Variants of an antibody Fv against molybdopterin synthase

The target was the catalytic subunit of a bacterial molybdopterin synthase: MEKVLIAERIPSPQEVIDNFKDPTAGAVVIFEGKPRNDNGIIALHYEVYDDMAIKEMKKIREEVLARTGAVELFIFHRKGGVKVGETSFVVIAFGKHRKETFEACQLAVDLVKERVPIWKREVYPDRLGDWILGI

The starting Fv, numbered sequentially along each chain, was: VH: EVQLVQSGAEVKKPGSSVKVSCKASGYSFNNDIIHWVRQAPGQGLEWIGEIYAESGVTNYNQKFKDRATLTVDKSTSTAYMELSSLRSEDTAVYYCARLSSKKTEKVNYNIWGQGTLVTVSS VL: DIQMTQSPSSVSASVGDRVTITCKASQGINKLLAWYQQKPGKSPKLLIYAPYGPASGVPSRFSDSGSGTDFTLTISSLQPEDFATYFCQQYWRAPFTFGGGTKVEIK

Predicted complex (target, then binder):
Amino acid sequence: MEKVLIAERIPSPQEVIDNFKDPTAGAVVIFEGKPRNDNGIIALHYEVYDDMAIKEMKKIREEVLARTGAVELFIFHRKGGVKVGETSFVVIAFGKHRKETFEACQLAVDLVKERVPIWKREVYPDRLGDWILGI
Amino acid sequence: EVQLVQSGAEVKKPGSSVKVSCKASGYSFNNDIIHWVRQAPGQGLEWIGEIYAESGVTNYNQKFKDRATLTVDKSTSTAYMELSSLRSEDTAVYYCARLSSKKTEKVNYNIWGQGTLVTVSS
Amino acid sequence: DIQMTQSPSSVSASVGDRVTITCKASQGINKLLAWYQQKPGKSPKLLIYAPYGPASGVPSRFSDSGSGTDFTLTISSLQPEDFATYFCQQYWRAPFTFGGGTKVEIK
């Protein structure tokens, strides 16, 4: 299973957990980002420069694992249209104990939002919005 | 292979309408945006509008808002541009395009149809 | 609407020449600009998305620079297949407007 993925469809958190078989991991922390209905939008349309965004997410994964001592980290983001209420962004951290596992998940989410070049447009019932940098 | 294939050339009288089709293949049509652009003979490119295939939501260049209608048929992966109240200055090649900023080392997601010549004459 | 002013309107050049085309936006476009090549009777072909760089399969002689409102496409050593018309397009704010084009012709 890939550890870093940008695709139109991404694995569910449960699929990742079922495939991860490391008995030293006593904890798992999951973050799911979902488009909200702010200002009446019905979806977000994401565009990415896949090679550059993937490279940055891999670098973030390595940095987070080194800094926190977590066992494993998965980082997924969707591209294309994602409806309000669907999952667009997934981070799953596995750790020996709860402290580093929570730290890894939070740090990964923060760094992806800060550094990964993902663009979005808001989709309204009657129009498309402007480009916005960042997730 | 990703392709946008457009309907054939049309000759129209002033005051009539034209509907150009754009059939997509080789990619996930519903998750992307189709743009429409025209080019008068010997002239530059003019953006008409865009449509999000999944929902049918559109943005139009204000110049065309009252005369252009963009639609999609998701079941056939086909986008349509209809332009009404035609006049001689509407004579142009009309293109559909994916103007996505996505790319990989091996795939270019910026794809244009072959163009459809619409000639408006008496 | 954001106006895109492209210059020159045409250039006469020989194989091997360095060709520079400029595109000026009426306001900042956050580097969201594309360059296209169009040959007679053909649809436009993407060359460069700034800031992402050249599209797949585009020769290394094509490069770009610029920010804010001023952008440049450079062909470092013109080849026979490069004689065409070139357009810029901003994709920051709809309507996604194009420059007027630059025709690159054989001297």

All structures and effects on binding here were computed, not measured, and may be mistaken.

The first mutant, light F96E, replaced a CDR-L3 ring that lay against target R121. Predicted affinity was lower, so the starting Fv remained the working design. The mutant could not be placed reliably on the target, leaving no contacts to explain the result. Glutamate can pair with arginine, but burying its charge may have cost more than pairing returned.

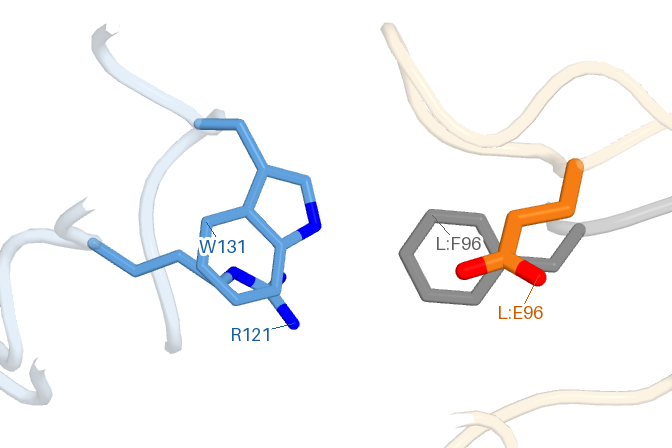
Light F96E near target R121 and W131, with the old side chain gray, the new one orange and target residues blue. Only one of the repeated predictions is pictured each time, with dashes for its possible hydrogen bonds; the text counts only contacts that most of the models share.

Heavy E50R reversed the charge of a CDR-H2 residue that formed a salt bridge with target R121 and touched target L128. It came out behind in the prediction and was dropped. Its binding position was uncertain, though repulsion between the arginines was a plausible cause.

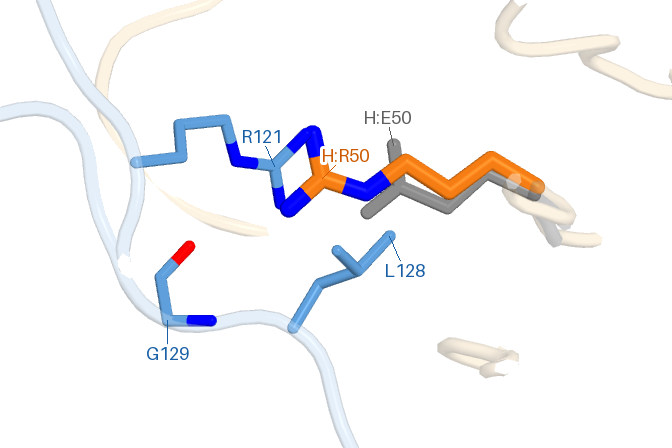
Heavy E50R, laid onto the earlier design's pose, with target R121, L128 and G129.

In CDR-H3, heavy S100K lengthened a side chain that only grazed target E47. The predicted effect was negative, and serine stayed. No dependable complex emerged; perhaps lysine lacked room, despite the opposite charge nearby.

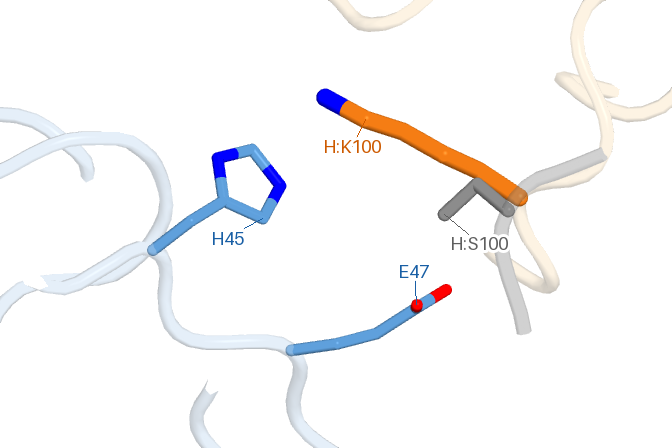
Heavy S100K with target H45 and E47.

Heavy N31L/I33L changed CDR-H1, where the asparagine brushed target E8, H45, G80 and G81 and the isoleucine rested on target H45. The mutant was predicted to bind more weakly and was set aside. It yielded no trustworthy structure, and neither edit could be blamed alone.

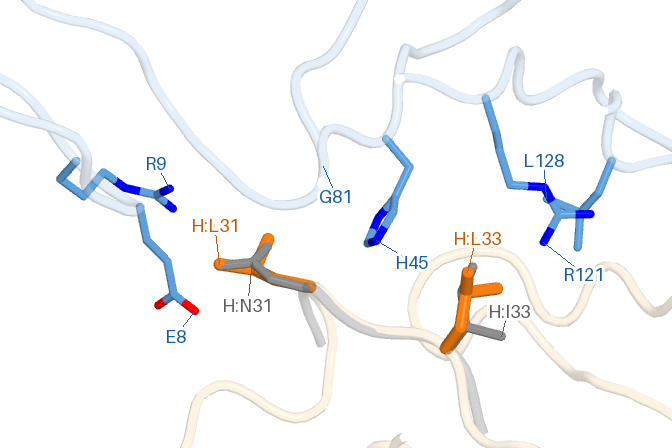
Heavy N31L/I33L with target E8, H45, G81 and L128.

Heavy K102T shortened a CDR-H3 residue that leaned on target E47. Predicted affinity rose sharply, and this mutant became the working design. The threonine hydrogen-bonded to the backbone of target V48 and touched target K79, while heavy D32 no longer sat close to the like charge of target E47. A short polar side chain probably let the loop settle against the target backbone.

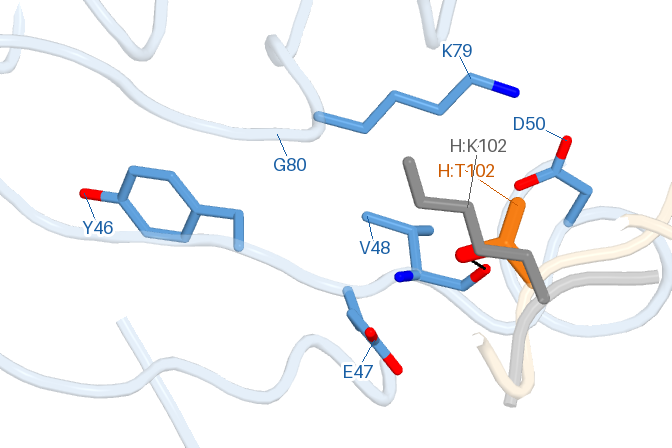
Heavy K102T with target E47, V48 and K79.

Light R93Y replaced a CDR-L3 arginine that lay along target D130, formed a salt bridge with it and hydrogen-bonded to the backbone of target W131. Predicted affinity fell, so arginine was retained. Tyrosine still touched target D130 but made neither polar interaction, suggesting that contact alone was not enough here.

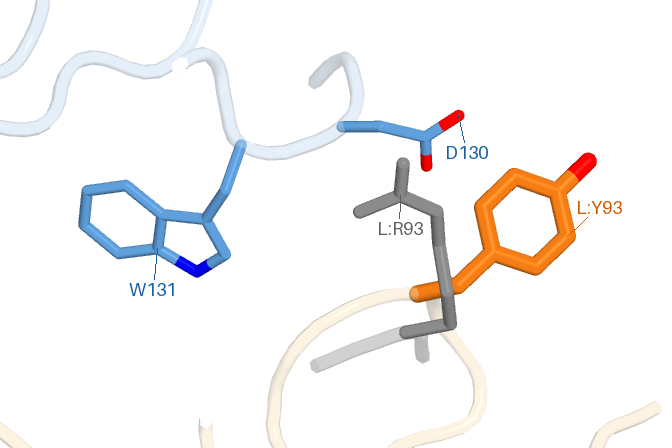
Light R93Y with target D130 and W131.

Heavy K103Y removed a CDR-H3 lysine that, in the working design, formed a salt bridge with target D51. Predicted affinity was about the same, and the edit was not kept. The tyrosine met target D50 and the light chain gained contacts with target Y49 and D50, but heavy T102 lost its hydrogen bond and heavy D32 again approached target E47. Gains and losses seemed to cancel.

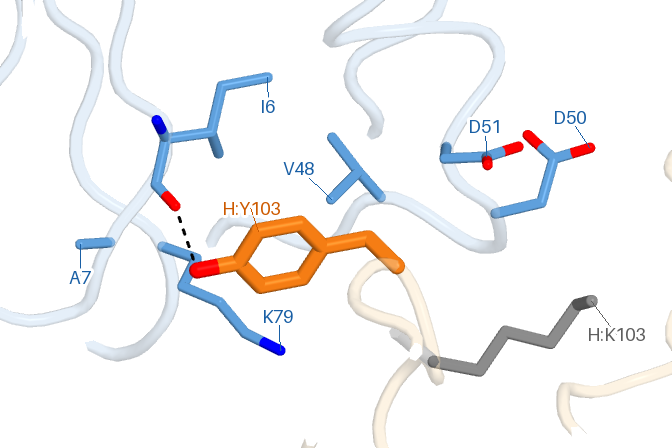
Heavy K103Y with target V48, D50 and D51.

Heavy K103R/light W92L changed that same lysine along with a CDR-L3 tryptophan resting on target W131. The pair came out ahead in the prediction, and both edits were carried forward. Heavy R103 lay against target Y49, hydrogen-bonded to it and made a backbone-to-backbone hydrogen bond with target D50. Light L92 made a similar backbone bond with target W131, which light F96 now touched too. These gains apparently outweighed the lost salt bridge and lost contacts at target G81 and K83, but neither edit was tested alone.

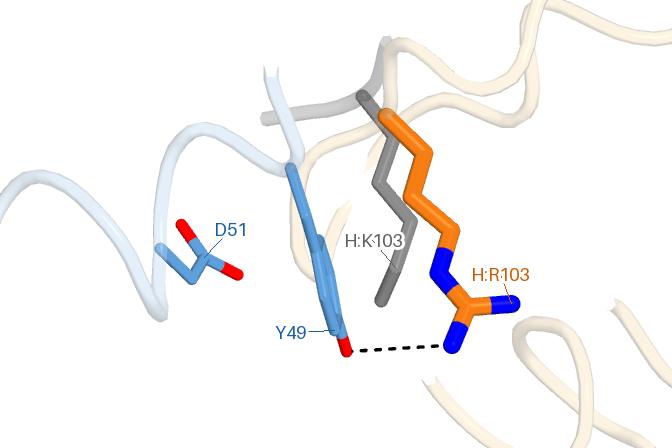
Heavy K103R with target Y49 and D51.

Heavy S101L replaced a CDR-H3 serine that hydrogen-bonded to target E47 through both backbone and side chain. The predicted effect was positive, and leucine joined the working design. It kept the backbone bond and reached target W119 and W131. Covering these large nonpolar rings likely repaid the loss of the serine's side-chain bond and of the bond from heavy T102 to target V48.

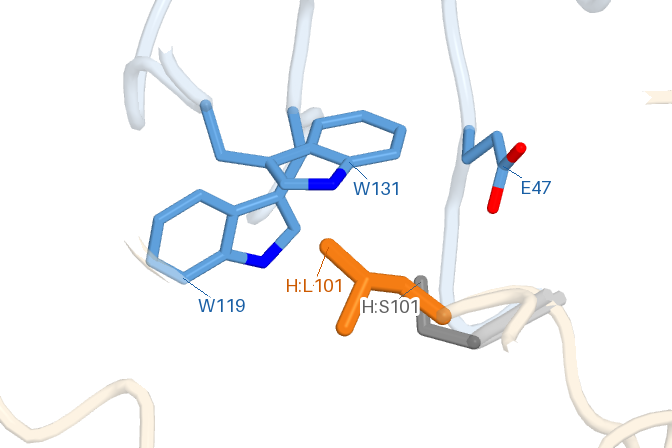
Heavy S101L with target E47, W119 and W131.

In CDR-L3, light Y91M altered a residue now in only glancing contact with target W131. The prediction hardly moved, and tyrosine stayed. Methionine touched the same residue just as lightly, so neither side chain appeared to contribute much.

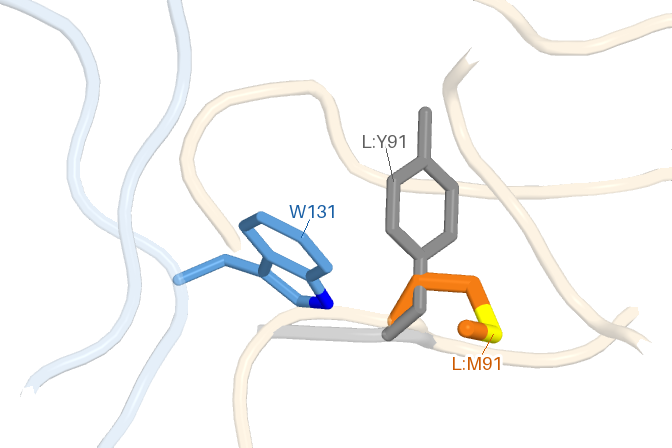
Light Y91M with target W131.

Light R93M returned to the arginine that lay against target D130 and paired with its charge. This mutant was predicted to bind more weakly and was discarded. Methionine preserved the contact without the salt bridge. As an aromatic ring and a flexible neutral chain had both fallen short, the positive charge was probably what mattered.

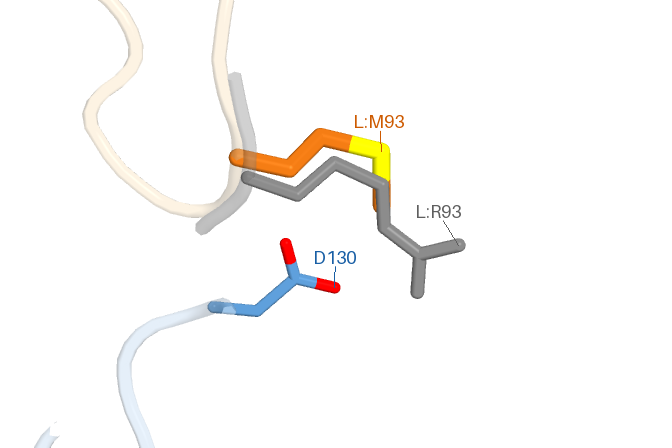
Light R93M with target D130.

Heavy S55F enlarged a CDR-H2 residue that scarcely reached target V123. Predicted affinity was higher, and the edit was adopted. The ring settled against target A43, K83 and V123, apparently covering a patch of aliphatic side chains that serine had left open. Elsewhere, heavy T102 regained its bond to target V48 and light Y52 came to rest on target W119.

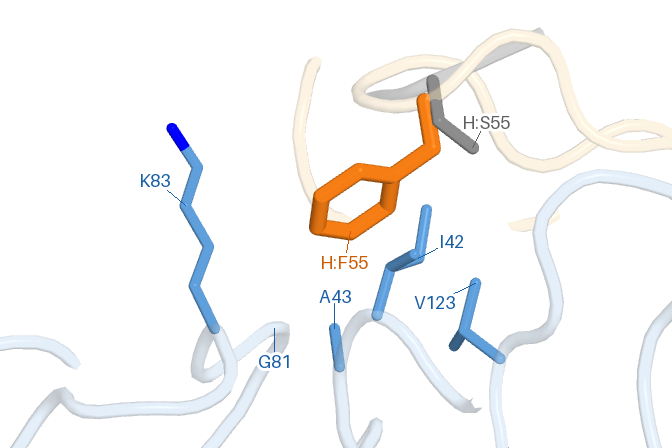
Heavy S55F with target A43, K83 and V123.

Heavy E50T/S100A changed the glutamate that paired with target R121 and touched target L128, together with a serine that now hydrogen-bonded to target E47. Predicted affinity fell steeply, leaving the working design as it was. Both polar interactions vanished, and the new residues only skimmed target L128 and E47. Light F96 also lost contact with target R121, and light Y52 its hydrogen bond to target W119. The missing salt bridge was a likely contributor, consistent with heavy E50R, though the two edits could not be separated.

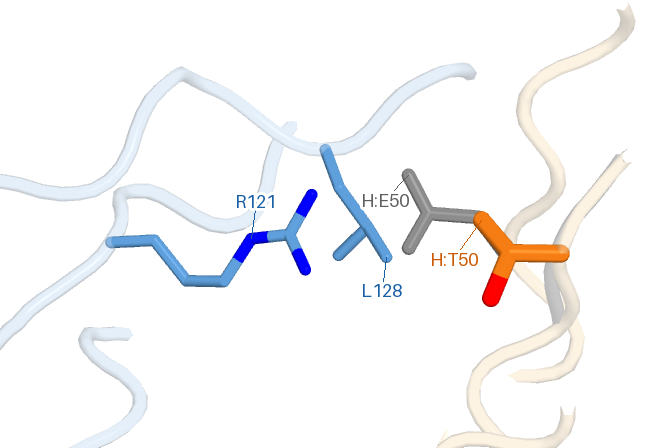
Heavy E50T with target R121 and L128.

Heavy F55K put lysine in place of the ring covering target A43, K83 and V123. It came out behind in the prediction, and phenylalanine remained. The lysine gave up that packing and sat near the like charge of target K83, while heavy Y52 lost its hydrogen bonds to target H45 and G81. Repulsion and lost contact probably both played a part.

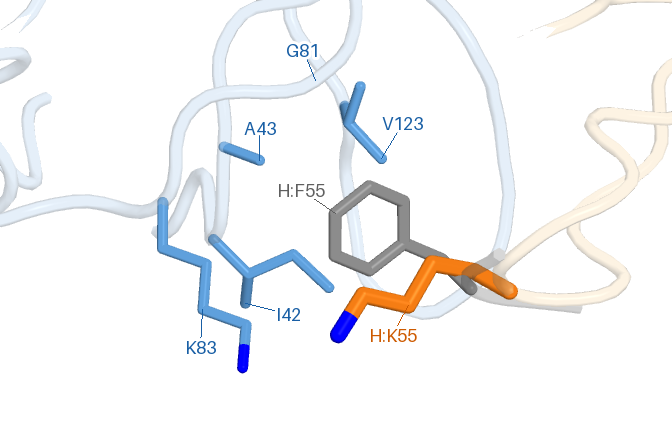
Heavy F55K with target A43, G81, K83 and V123.

Heavy N31Y replaced an asparagine that by now touched target G80 and hydrogen-bonded to target E8 and the backbone of target G81. The predicted effect was roughly neutral, so the edit was left out. Tyrosine lay against target E8, heavy I33 reached target L128, and heavy E105 formed a salt bridge with target K55, which together may have offset the lost bonds.

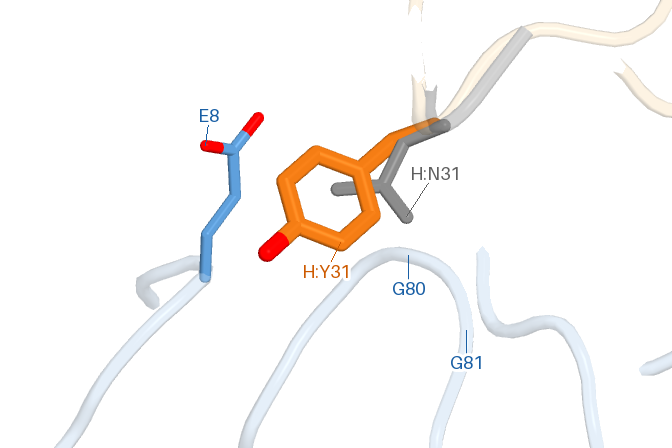
Heavy N31Y with target E8, G80 and G81.

Heavy V57Y enlarged a CDR-H2 valine nestled against target V123, D126, R127 and L128. Predicted affinity was much lower, and valine was kept. Tyrosine contacted target I42, V123, Y124, P125 and D126, but no longer target R127 or L128. The ring may have fitted this loop poorly, although the contacts did not readily explain so large a drop.

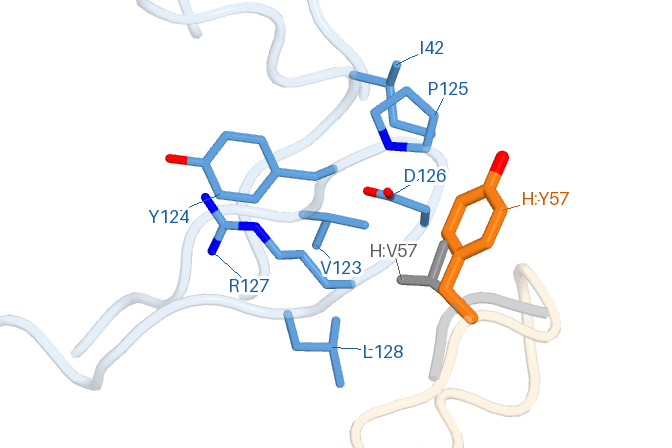
Heavy V57Y with target I42 and V123 through L128.

Heavy N59Q lengthened a CDR-H2 amide that touched target L128 and hydrogen-bonded to its backbone. Predicted affinity held about level, and asparagine stayed. Glutamine made the same interactions, suggesting that the site tolerated the extra methylene.

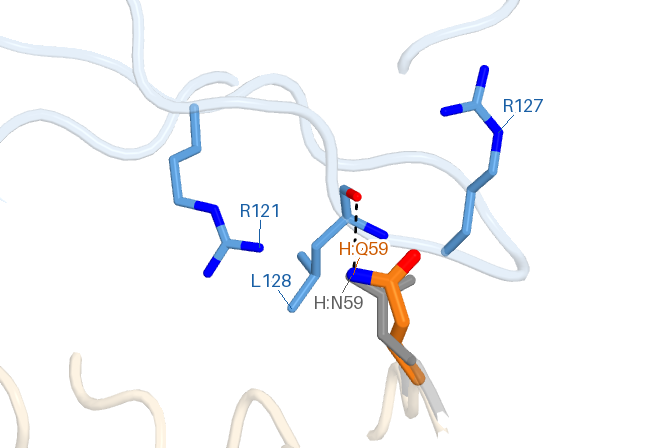
Heavy N59Q with target R121, R127 and L128.

The best design overall carried heavy S55F/S101L/K102T/K103R and light W92L. It had a confidently modelled interface and was predicted to bind far more tightly than the starting Fv.

Its sequence was: VH: EVQLVQSGAEVKKPGSSVKVSCKASGYSFNNDIIHWVRQAPGQGLEWIGEIYAEFGVTNYNQKFKDRATLTVDKSTSTAYMELSSLRSEDTAVYYCARLSLTRTEKVNYNIWGQGTLVTVSS VL: DIQMTQSPSSVSASVGDRVTITCKASQGINKLLAWYQQKPGKSPKLLIYAPYGPASGVPSRFSDSGSGTDFTLTISSLQPEDFATYFCQQYLRAPFTFGGGTKVEIK

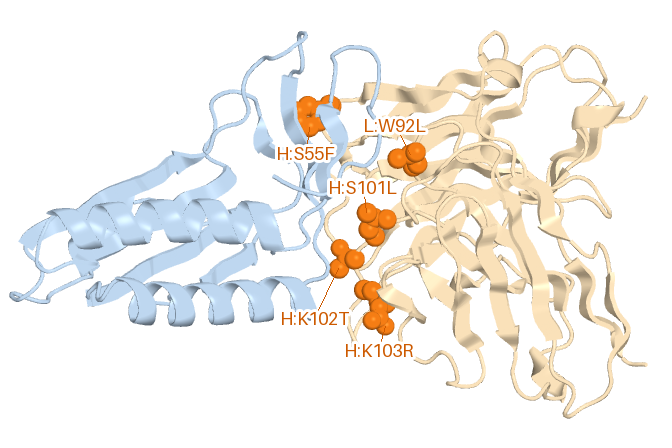
The whole final complex, with the target pale blue, the binder pale orange and side chains that differ from the start as orange spheres.

Against this target, the predictions favored a binder that paired charges at specific sites: an acidic heavy E50 facing target R121, with the ring of light F96 alongside, and a basic light R93 facing target D130. They favored hydrophobic side chains where nonpolar surface was within reach, with phenylalanine at heavy 55 over target A43, K83 and V123, and leucine at heavy 101 against target W119 and W131. Compact residues were preferred at heavy 102, where threonine bonded to the backbone of target V48, and at heavy 57, where valine fitted the loop around target R127. Heavy R103, on target Y49, and light L92, on the backbone of target W131, were favored as a pair.

The predictions argued against lysine at heavy 55, 100 or 102, glutamate at light 96, tyrosine at heavy 57, leucines at heavy 31 and 33 together, and giving up the salt bridges to target R121 or D130. Light Y91M and heavy N31Y, N59Q and K103Y each made little predicted difference. An opposite charge nearby did not by itself make a charged residue favorable, and added bulk seemed to help where it covered nonpolar surface while leaving those salt bridges intact.